# Nanobody designs against a Flavisolibacter tropicus thioesterase

Target thioesterase: MKHPLKFRLFLLSKLPAAYFAGLRFVKADATTCIVSVPFKWFTKNPFGSIYFACLSMAAEMTTGALAMAAIYKRPQRVSMLIVQSEAQYFKKAKSTIQFVCNEGKRIAAAVEEAILAGNSSVTVQSRGINKEGEEVASFSFTWSFKAVRKA

Starting nanobody (numbered sequentially along the chain): QVQLQESGGGLVQAGGSLRLSCTASGRLDNVLNLGWFRQAPGKEREFVATVNISDGRTDYADSVKGRFTISRDNAKNTVYLQMNSLKPEDTAVYYCAAMTVLRDSRTLLWAYWGQGTQVTVSS

All structures and binding effects here are computed, not measured.

## Design 1: S105Q

S105Q, in CDR3, is expected to hurt binding. The binder's Ser105 only grazes target Arg127, and with glutamine the complex has no reliable pose. A longer side chain may fit this spot poorly. The starting nanobody remains the parent sequence.

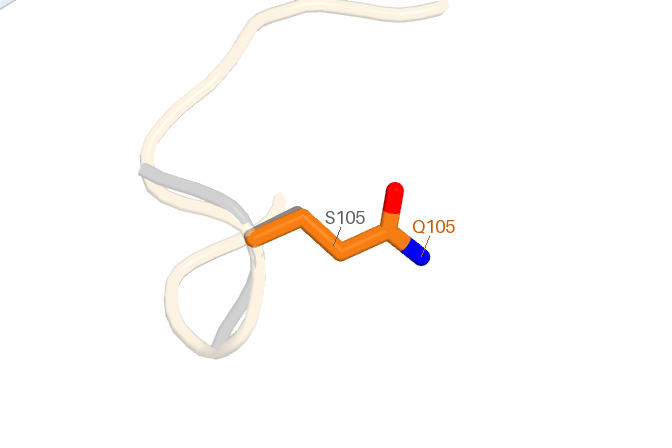
S105Q, with no target residue near enough to draw; close-ups show old side chains in gray, new ones in orange and target residues in blue. The close-ups each come from a single predicted structure, whose polar contacts are dashed; the discussion ignores those that don't recur across predictions.

## Design 2: L32M and S105Q

With L32M and S105Q, the design scores far below the parent sequence. CDR1's Leu32 normally rests against target Lys27 and Ile34, but this variant cannot be placed with confidence. The drop exceeds that for S105Q alone, suggesting that flexible methionine substitutes poorly for branched leucine here.

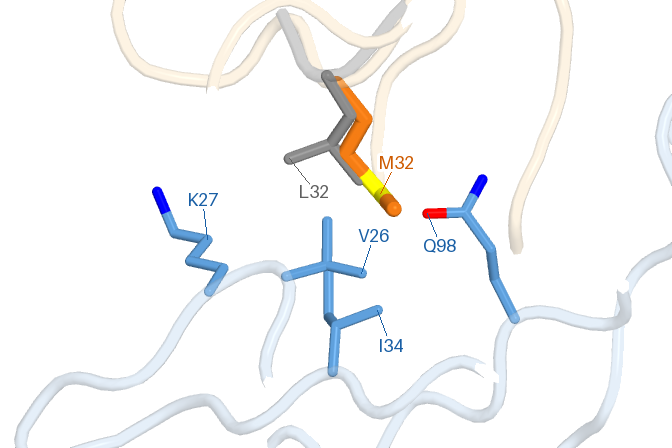
L32M, overlaid on the earlier pose, beside target Val26, Lys27, Ile34 and Gln98.

## Design 3: V101Y and L108F

The CDR3 pair V101Y and L108F is predicted to be strongly deleterious. In the parent sequence, Val101 brushes target Thr32 and Ile34, while Leu108 lies across target Ile34, Gln98, Val100 and Ile129. The variant's pose is uncertain. Either aromatic ring might be too bulky for this largely aliphatic strand surface.

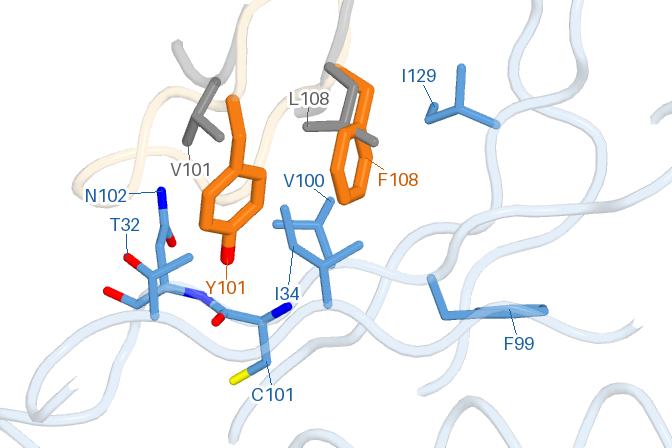
V101Y and L108F, overlaid on the earlier pose, near target Thr32, Ile34, Val100 and Ile129.

## Design 4: R106G and W110Y

R106G with W110Y is expected to give a much stronger binder, and this becomes the parent sequence. Both sit in CDR3. Arg106 contacts target Asn102 and forms a salt bridge with target Glu103, whereas glycine only skims target Val100, Asn102 and Arg127. Tyr110 keeps tryptophan's hydrogen bond to the target Lys131 backbone and adds packing on target Glu132 and Gly133.

Elsewhere, binder Asp29 gains a backbone hydrogen bond to target Lys27, binder Asn52 bonds to target Gln98, and binder Leu108 leaves target Ile34. The salt bridge is evidently dispensable. Glycine may let the loop settle better, although the two edits are not separated.

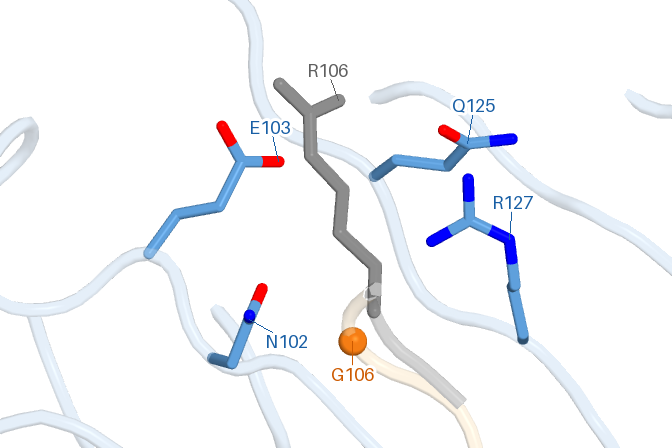
R106G beside target Asn102, Glu103, Gln125 and Arg127.

## Design 5: L32F and T50Q

Combining L32F and T50Q is expected to hurt considerably. Binder Leu32 sits against target Ile34, and CDR2's Thr50 lightly touches target Lys131. Both side chains grow, so crowding is possible, but no dependable pose emerges to show it.

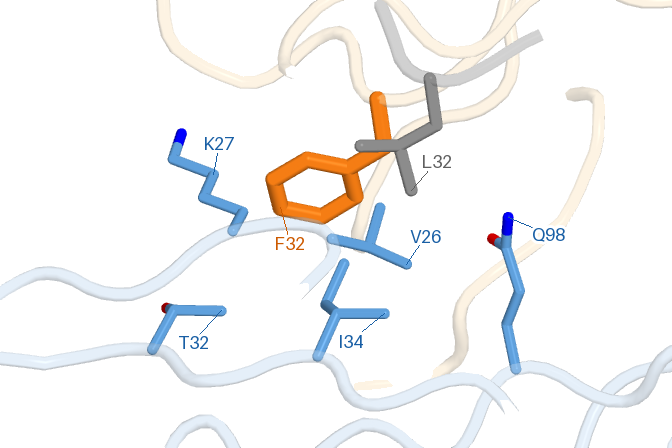
L32F beside target Val26, Lys27, Thr32, Ile34 and Gln98.

## Design 6: L32F and D104I

L32F with D104I is predicted to be neutral, so the parent sequence stays. Phe32 covers target Lys27 as well as Ile34, while CDR3 position 104 makes no steady contact either way. Binder Arg57 and Val101 gain packing on target Thr96 and Val100, respectively, but binder Asp29 loses its bond to target Lys27. Phenylalanine can apparently fit, making T50Q the likelier problem in design 5.

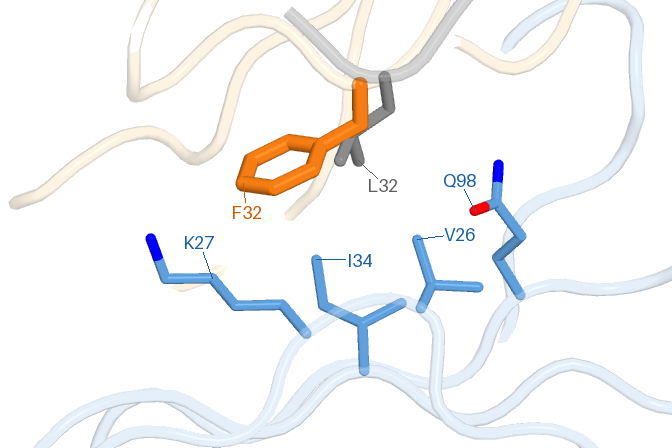
L32F near target Val26, Lys27, Ile34 and Gln98.

## Design 7: L32V and Y110N

A much weaker binder is expected from L32V and Y110N, and its pose is unresolved. Both edits shrink contacting side chains. Valine may fall short of target Ile34, and asparagine lacks the ring that Tyr110 lays against target Glu132 and Gly133.

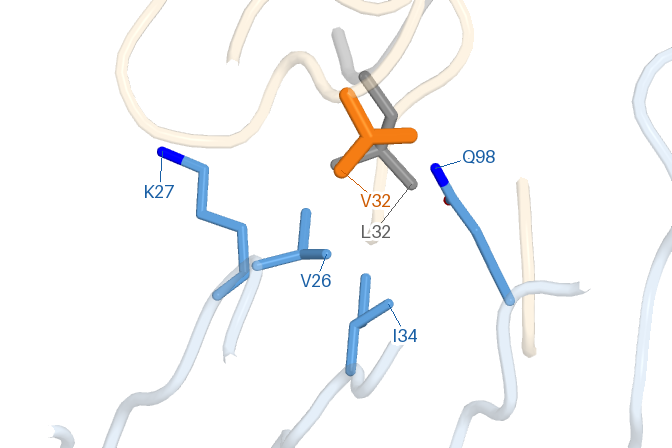
L32V beside target Val26, Lys27, Ile34 and Gln98.

## Design 8: N52R

N52R, in CDR2, is predicted to be beneficial and joins the parent sequence. Asparagine's hydrogen bond to target Gln98 gives way to arginine packing on target Val26 and bonding to target Ser36. Arginine plausibly suits this mixed surface because its long stem can cover a nonpolar residue while its tip reaches a hydroxyl.

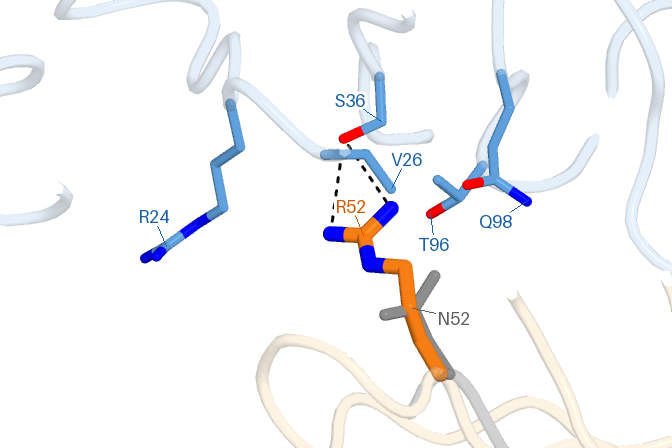
N52R among target Arg24, Val26, Ser36, Thr96 and Gln98.

## Design 9: D55G and V101T

The design carrying D55G and V101T scores below the parent sequence. In CDR2, glycine loses Asp55's faint contact with target Arg24. Thr101 grazes only target Ile34, where valine also reaches Lys27 and Thr32.

The hydrogen bond from binder Arg52 to target Ser36 disappears, as does the salt bridge from binder Asp59 to target Lys131. These losses may outweigh binder Arg57 moving away from target Arg24 and bonding to target Thr96.

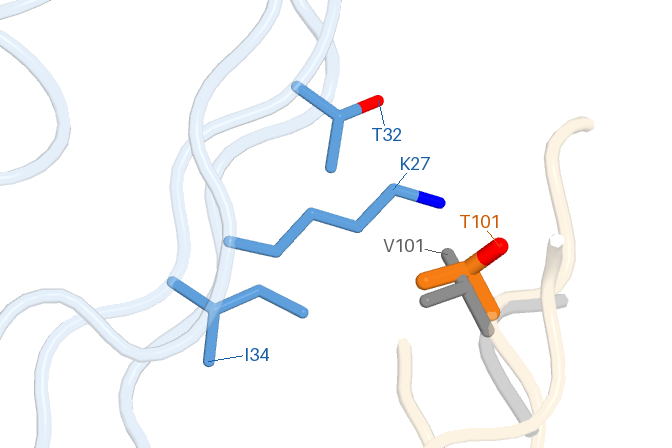
V101T beside target Lys27, Thr32 and Ile34.

## Design 10: T50P and R52Y

Together, T50P and R52Y are expected to hurt badly. Pro50 presses more closely on target Lys131 than threonine does. Tyr52 abandons target Val26 and Ser36 to lie on Thr96 and Gln98, bonding to the Thr96 backbone.

Binder Arg57 takes over target Ser36 and binder Asp59 meets target Ser95, but binder Ser105 loses a backbone hydrogen bond to target Arg127. The new contacts apparently do not compensate, and proline may also strain its strand.

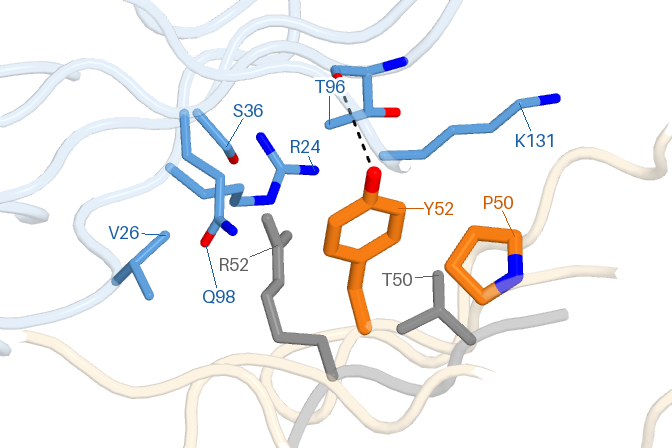
T50P and R52Y near target Val26, Ser36, Thr96, Gln98 and Lys131.

## Design 11: T50I and L108F

T50I plus L108F scores far below the parent sequence. The nanobody adopts a different pose, with Ile50 on target Tyr72 instead of near Lys131. Phe108 contacts target Met68, Ile71, Tyr72 and Met80 and makes a backbone hydrogen bond with target Val78, replacing leucine's packing on target Gln98, Val100 and Ile129. The move may reflect a poor fit at the original site.

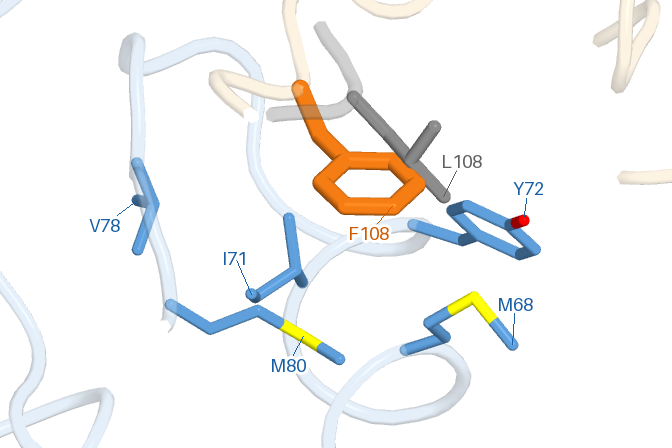
L108F, with the old binder overlaid on the new pose, near target Met68, Ile71, Tyr72, Val78 and Met80.

## Design 12: D55N

On its own, D55N is predicted to be deleterious. Asparagine loses aspartate's light contact with target Arg24, and binder Gly106 loses a backbone hydrogen bond to target Arg127. Since the shape hardly changes, the negative charge probably matters, which would also fit design 9.

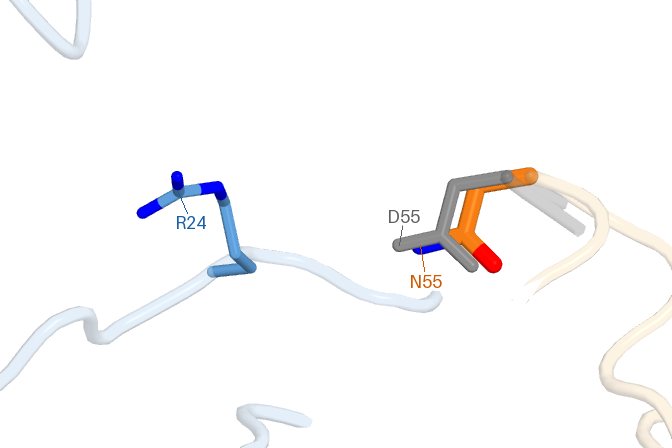
D55N beside target Arg24.

## Design 13: S54A

S54A is expected to make no real difference and is not kept. Serine and alanine at this CDR2 position both just brush target Val26, so the hydroxyl seems to contribute little.

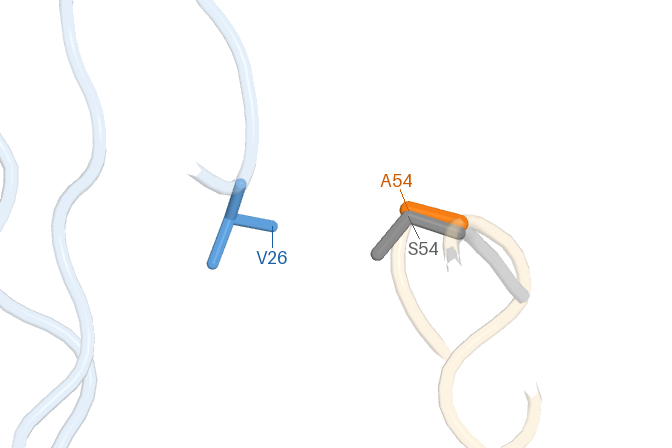
S54A beside target Val26.

## Design 14: S54G

S54G scores level with the parent sequence, which is retained. Glycine gives up the slight contact with target Val26. Binder Arg52 gains a hydrogen bond to target Gln98, and binder Arg57 no longer sits near the like-charged target Arg24, yet neither shift brings a net predicted benefit.

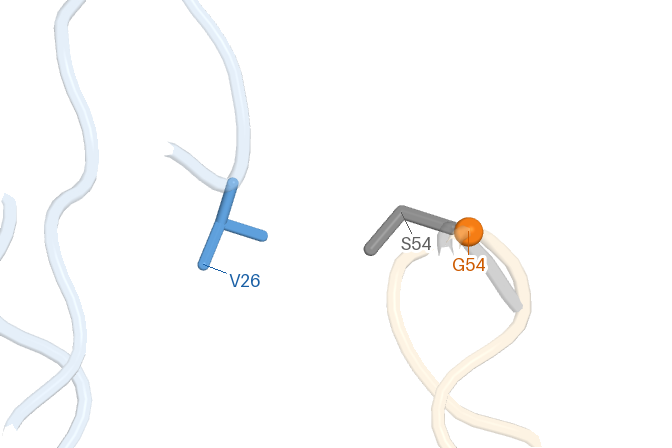
S54G near target Val26.

## Design 15: R52F and L102E

R52F with L102E is expected to be a far weaker binder. Phe52 lies on target Thr96 and Gln98 and cannot supply arginine's hydrogen bond to target Ser36. In CDR3, Glu102 loses leucine's marginal contact with target Asn102.

The pose shifts, breaking the backbone hydrogen bonds from binder Arg103 to target Asn102 and from binder Gly106 to target Arg127. As in design 10, a ring at position 52 accompanies lost CDR3 bonding, though a second edit could be responsible.

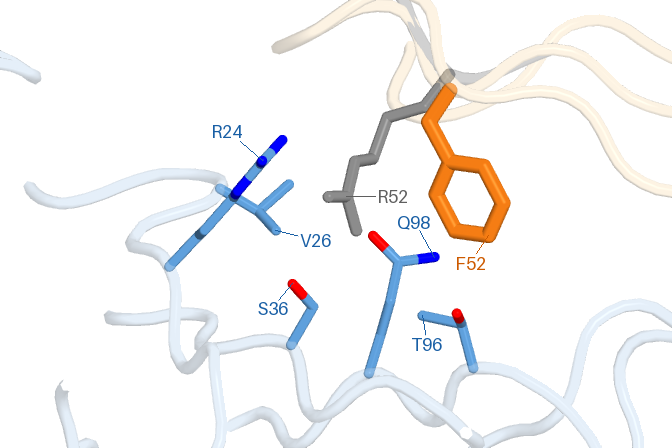
R52F among target Arg24, Val26, Ser36, Thr96 and Gln98.

## Design 16: L108F and Y110T

The prediction for L108F with Y110T is strongly deleterious, with no trustworthy pose. Phenylalanine may disturb leucine's fit on target Gln98, Val100 and Ile129, while threonine probably cannot replace tyrosine along target Lys131, Glu132 and Gly133. Every design containing L108F fares much worse, but always with another edit present.

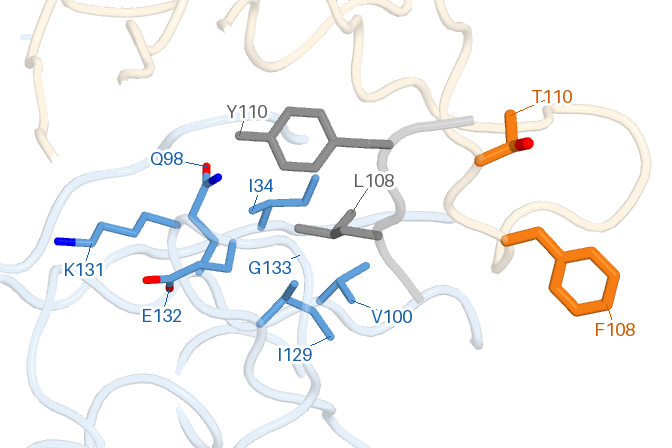
L108F and Y110T, overlaid on the earlier pose, near target Gln98, Val100, Ile129, Lys131, Glu132 and Gly133.

## Design 17: R52I and Y110W

R52I and Y110W together are predicted to be neutral and are not carried forward. Ile52 only grazes target Val26 and Gln98, but binder Arg57 picks up the bond to target Ser36, and binder Leu32 gains contact with target Lys27. Trp110 keeps the bond to the target Lys131 backbone without tyrosine's extra packing. Either aromatic residue seems workable, hinting that R106G matters more in design 4.

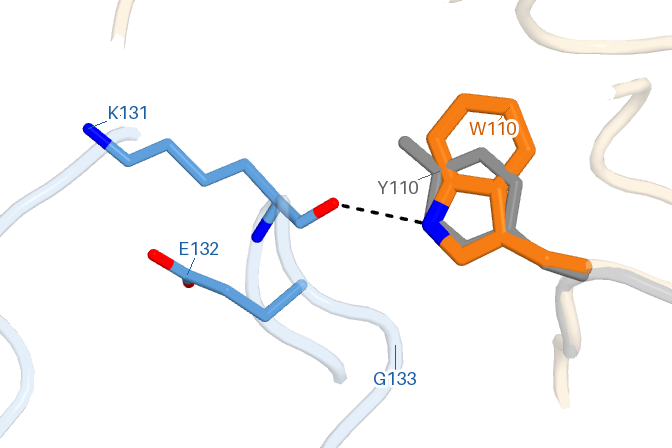
Y110W beside target Lys131, Glu132 and Gly133.

## Design 18: R57D and M99L

R57D with M99L is expected to help, and both edits are kept. CDR2's Arg57 lies against target Arg24, pairing two positive charges, whereas aspartate only skims target Thr96. In CDR3, Leu99 retains methionine's light contacts with target Gln98 and Gly133 but not those with Ile129, Asn130 and Lys131.

Binder Arg52 adds a hydrogen bond to target Gln98, and binder Val101 settles on target Ile34. Relief of charge repulsion may contribute, though designs 9 and 14 also remove that pairing without improving, and neither edit is tested alone.

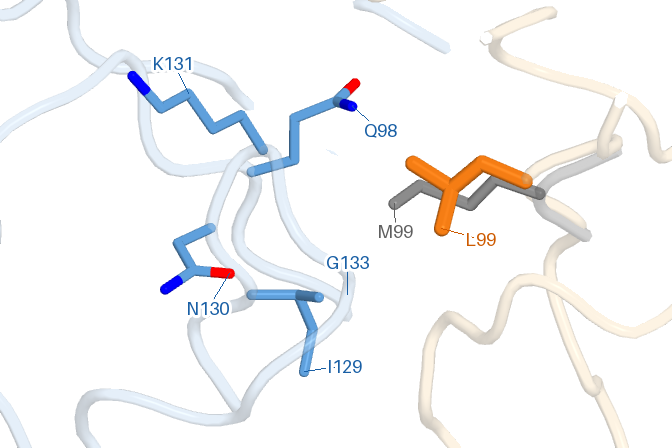
M99L near target Gln98, Ile129, Asn130, Lys131 and Gly133.

## What the predictions favor

Design 18 is the best overall, scoring far above the start with a confidently modelled interface. It carries N52R, R57D, M99L, R106G and W110Y.

Final nanobody: QVQLQESGGGLVQAGGSLRLSCTASGRLDNVLNLGWFRQAPGKEREFVATVRISDGDTDYADSVKGRFTISRDNAKNTVYLQMNSLKPEDTAVYYCAALTVLRDSGTLLYAYWGQGTQVTVSS

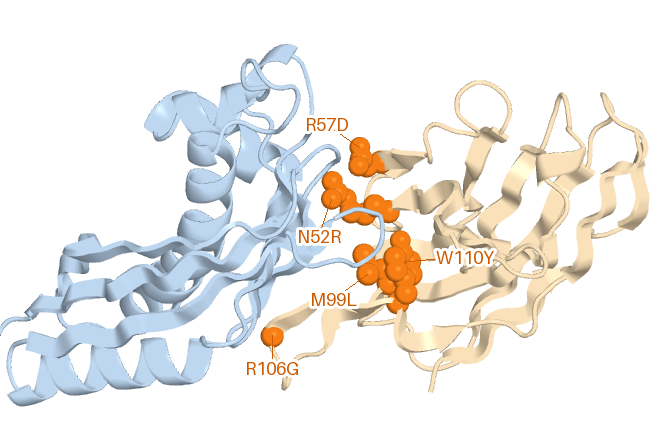
The final complex, with the target pale blue, the binder pale orange and side chains that differ from the start as orange spheres.

On the target's strands, the predictions favor moderately sized hydrophobic side chains: binder Leu32 and Val101 on target Ile34, and binder Leu108 on target Gln98, Val100 and Ile129. Binder Asn33 and Arg52 hydrogen-bond to target Gln98, with the arginine also reaching target Val26 and Ser36.

The target loop from Lys131 to Gly133 is met by binder Phe47, Asp59, Tyr60 and Tyr110, and position 110 appears to need an aromatic hydrogen-bond donor. CDR3 positions 103 to 106 make backbone hydrogen bonds with target Asn102 and Arg127, with small residues favored at 105 and 106. Near target Arg24, the best design has aspartates at binder positions 55 and 57, while position 54 tolerates serine, alanine or glycine.

The predictions argue against glutamine at binder position 105 and against removing the charge at 55. On evidence from paired edits only, they also disfavor replacing Thr50, placing aromatic rings at 52, 101 or 108, and putting small polar residues at 110.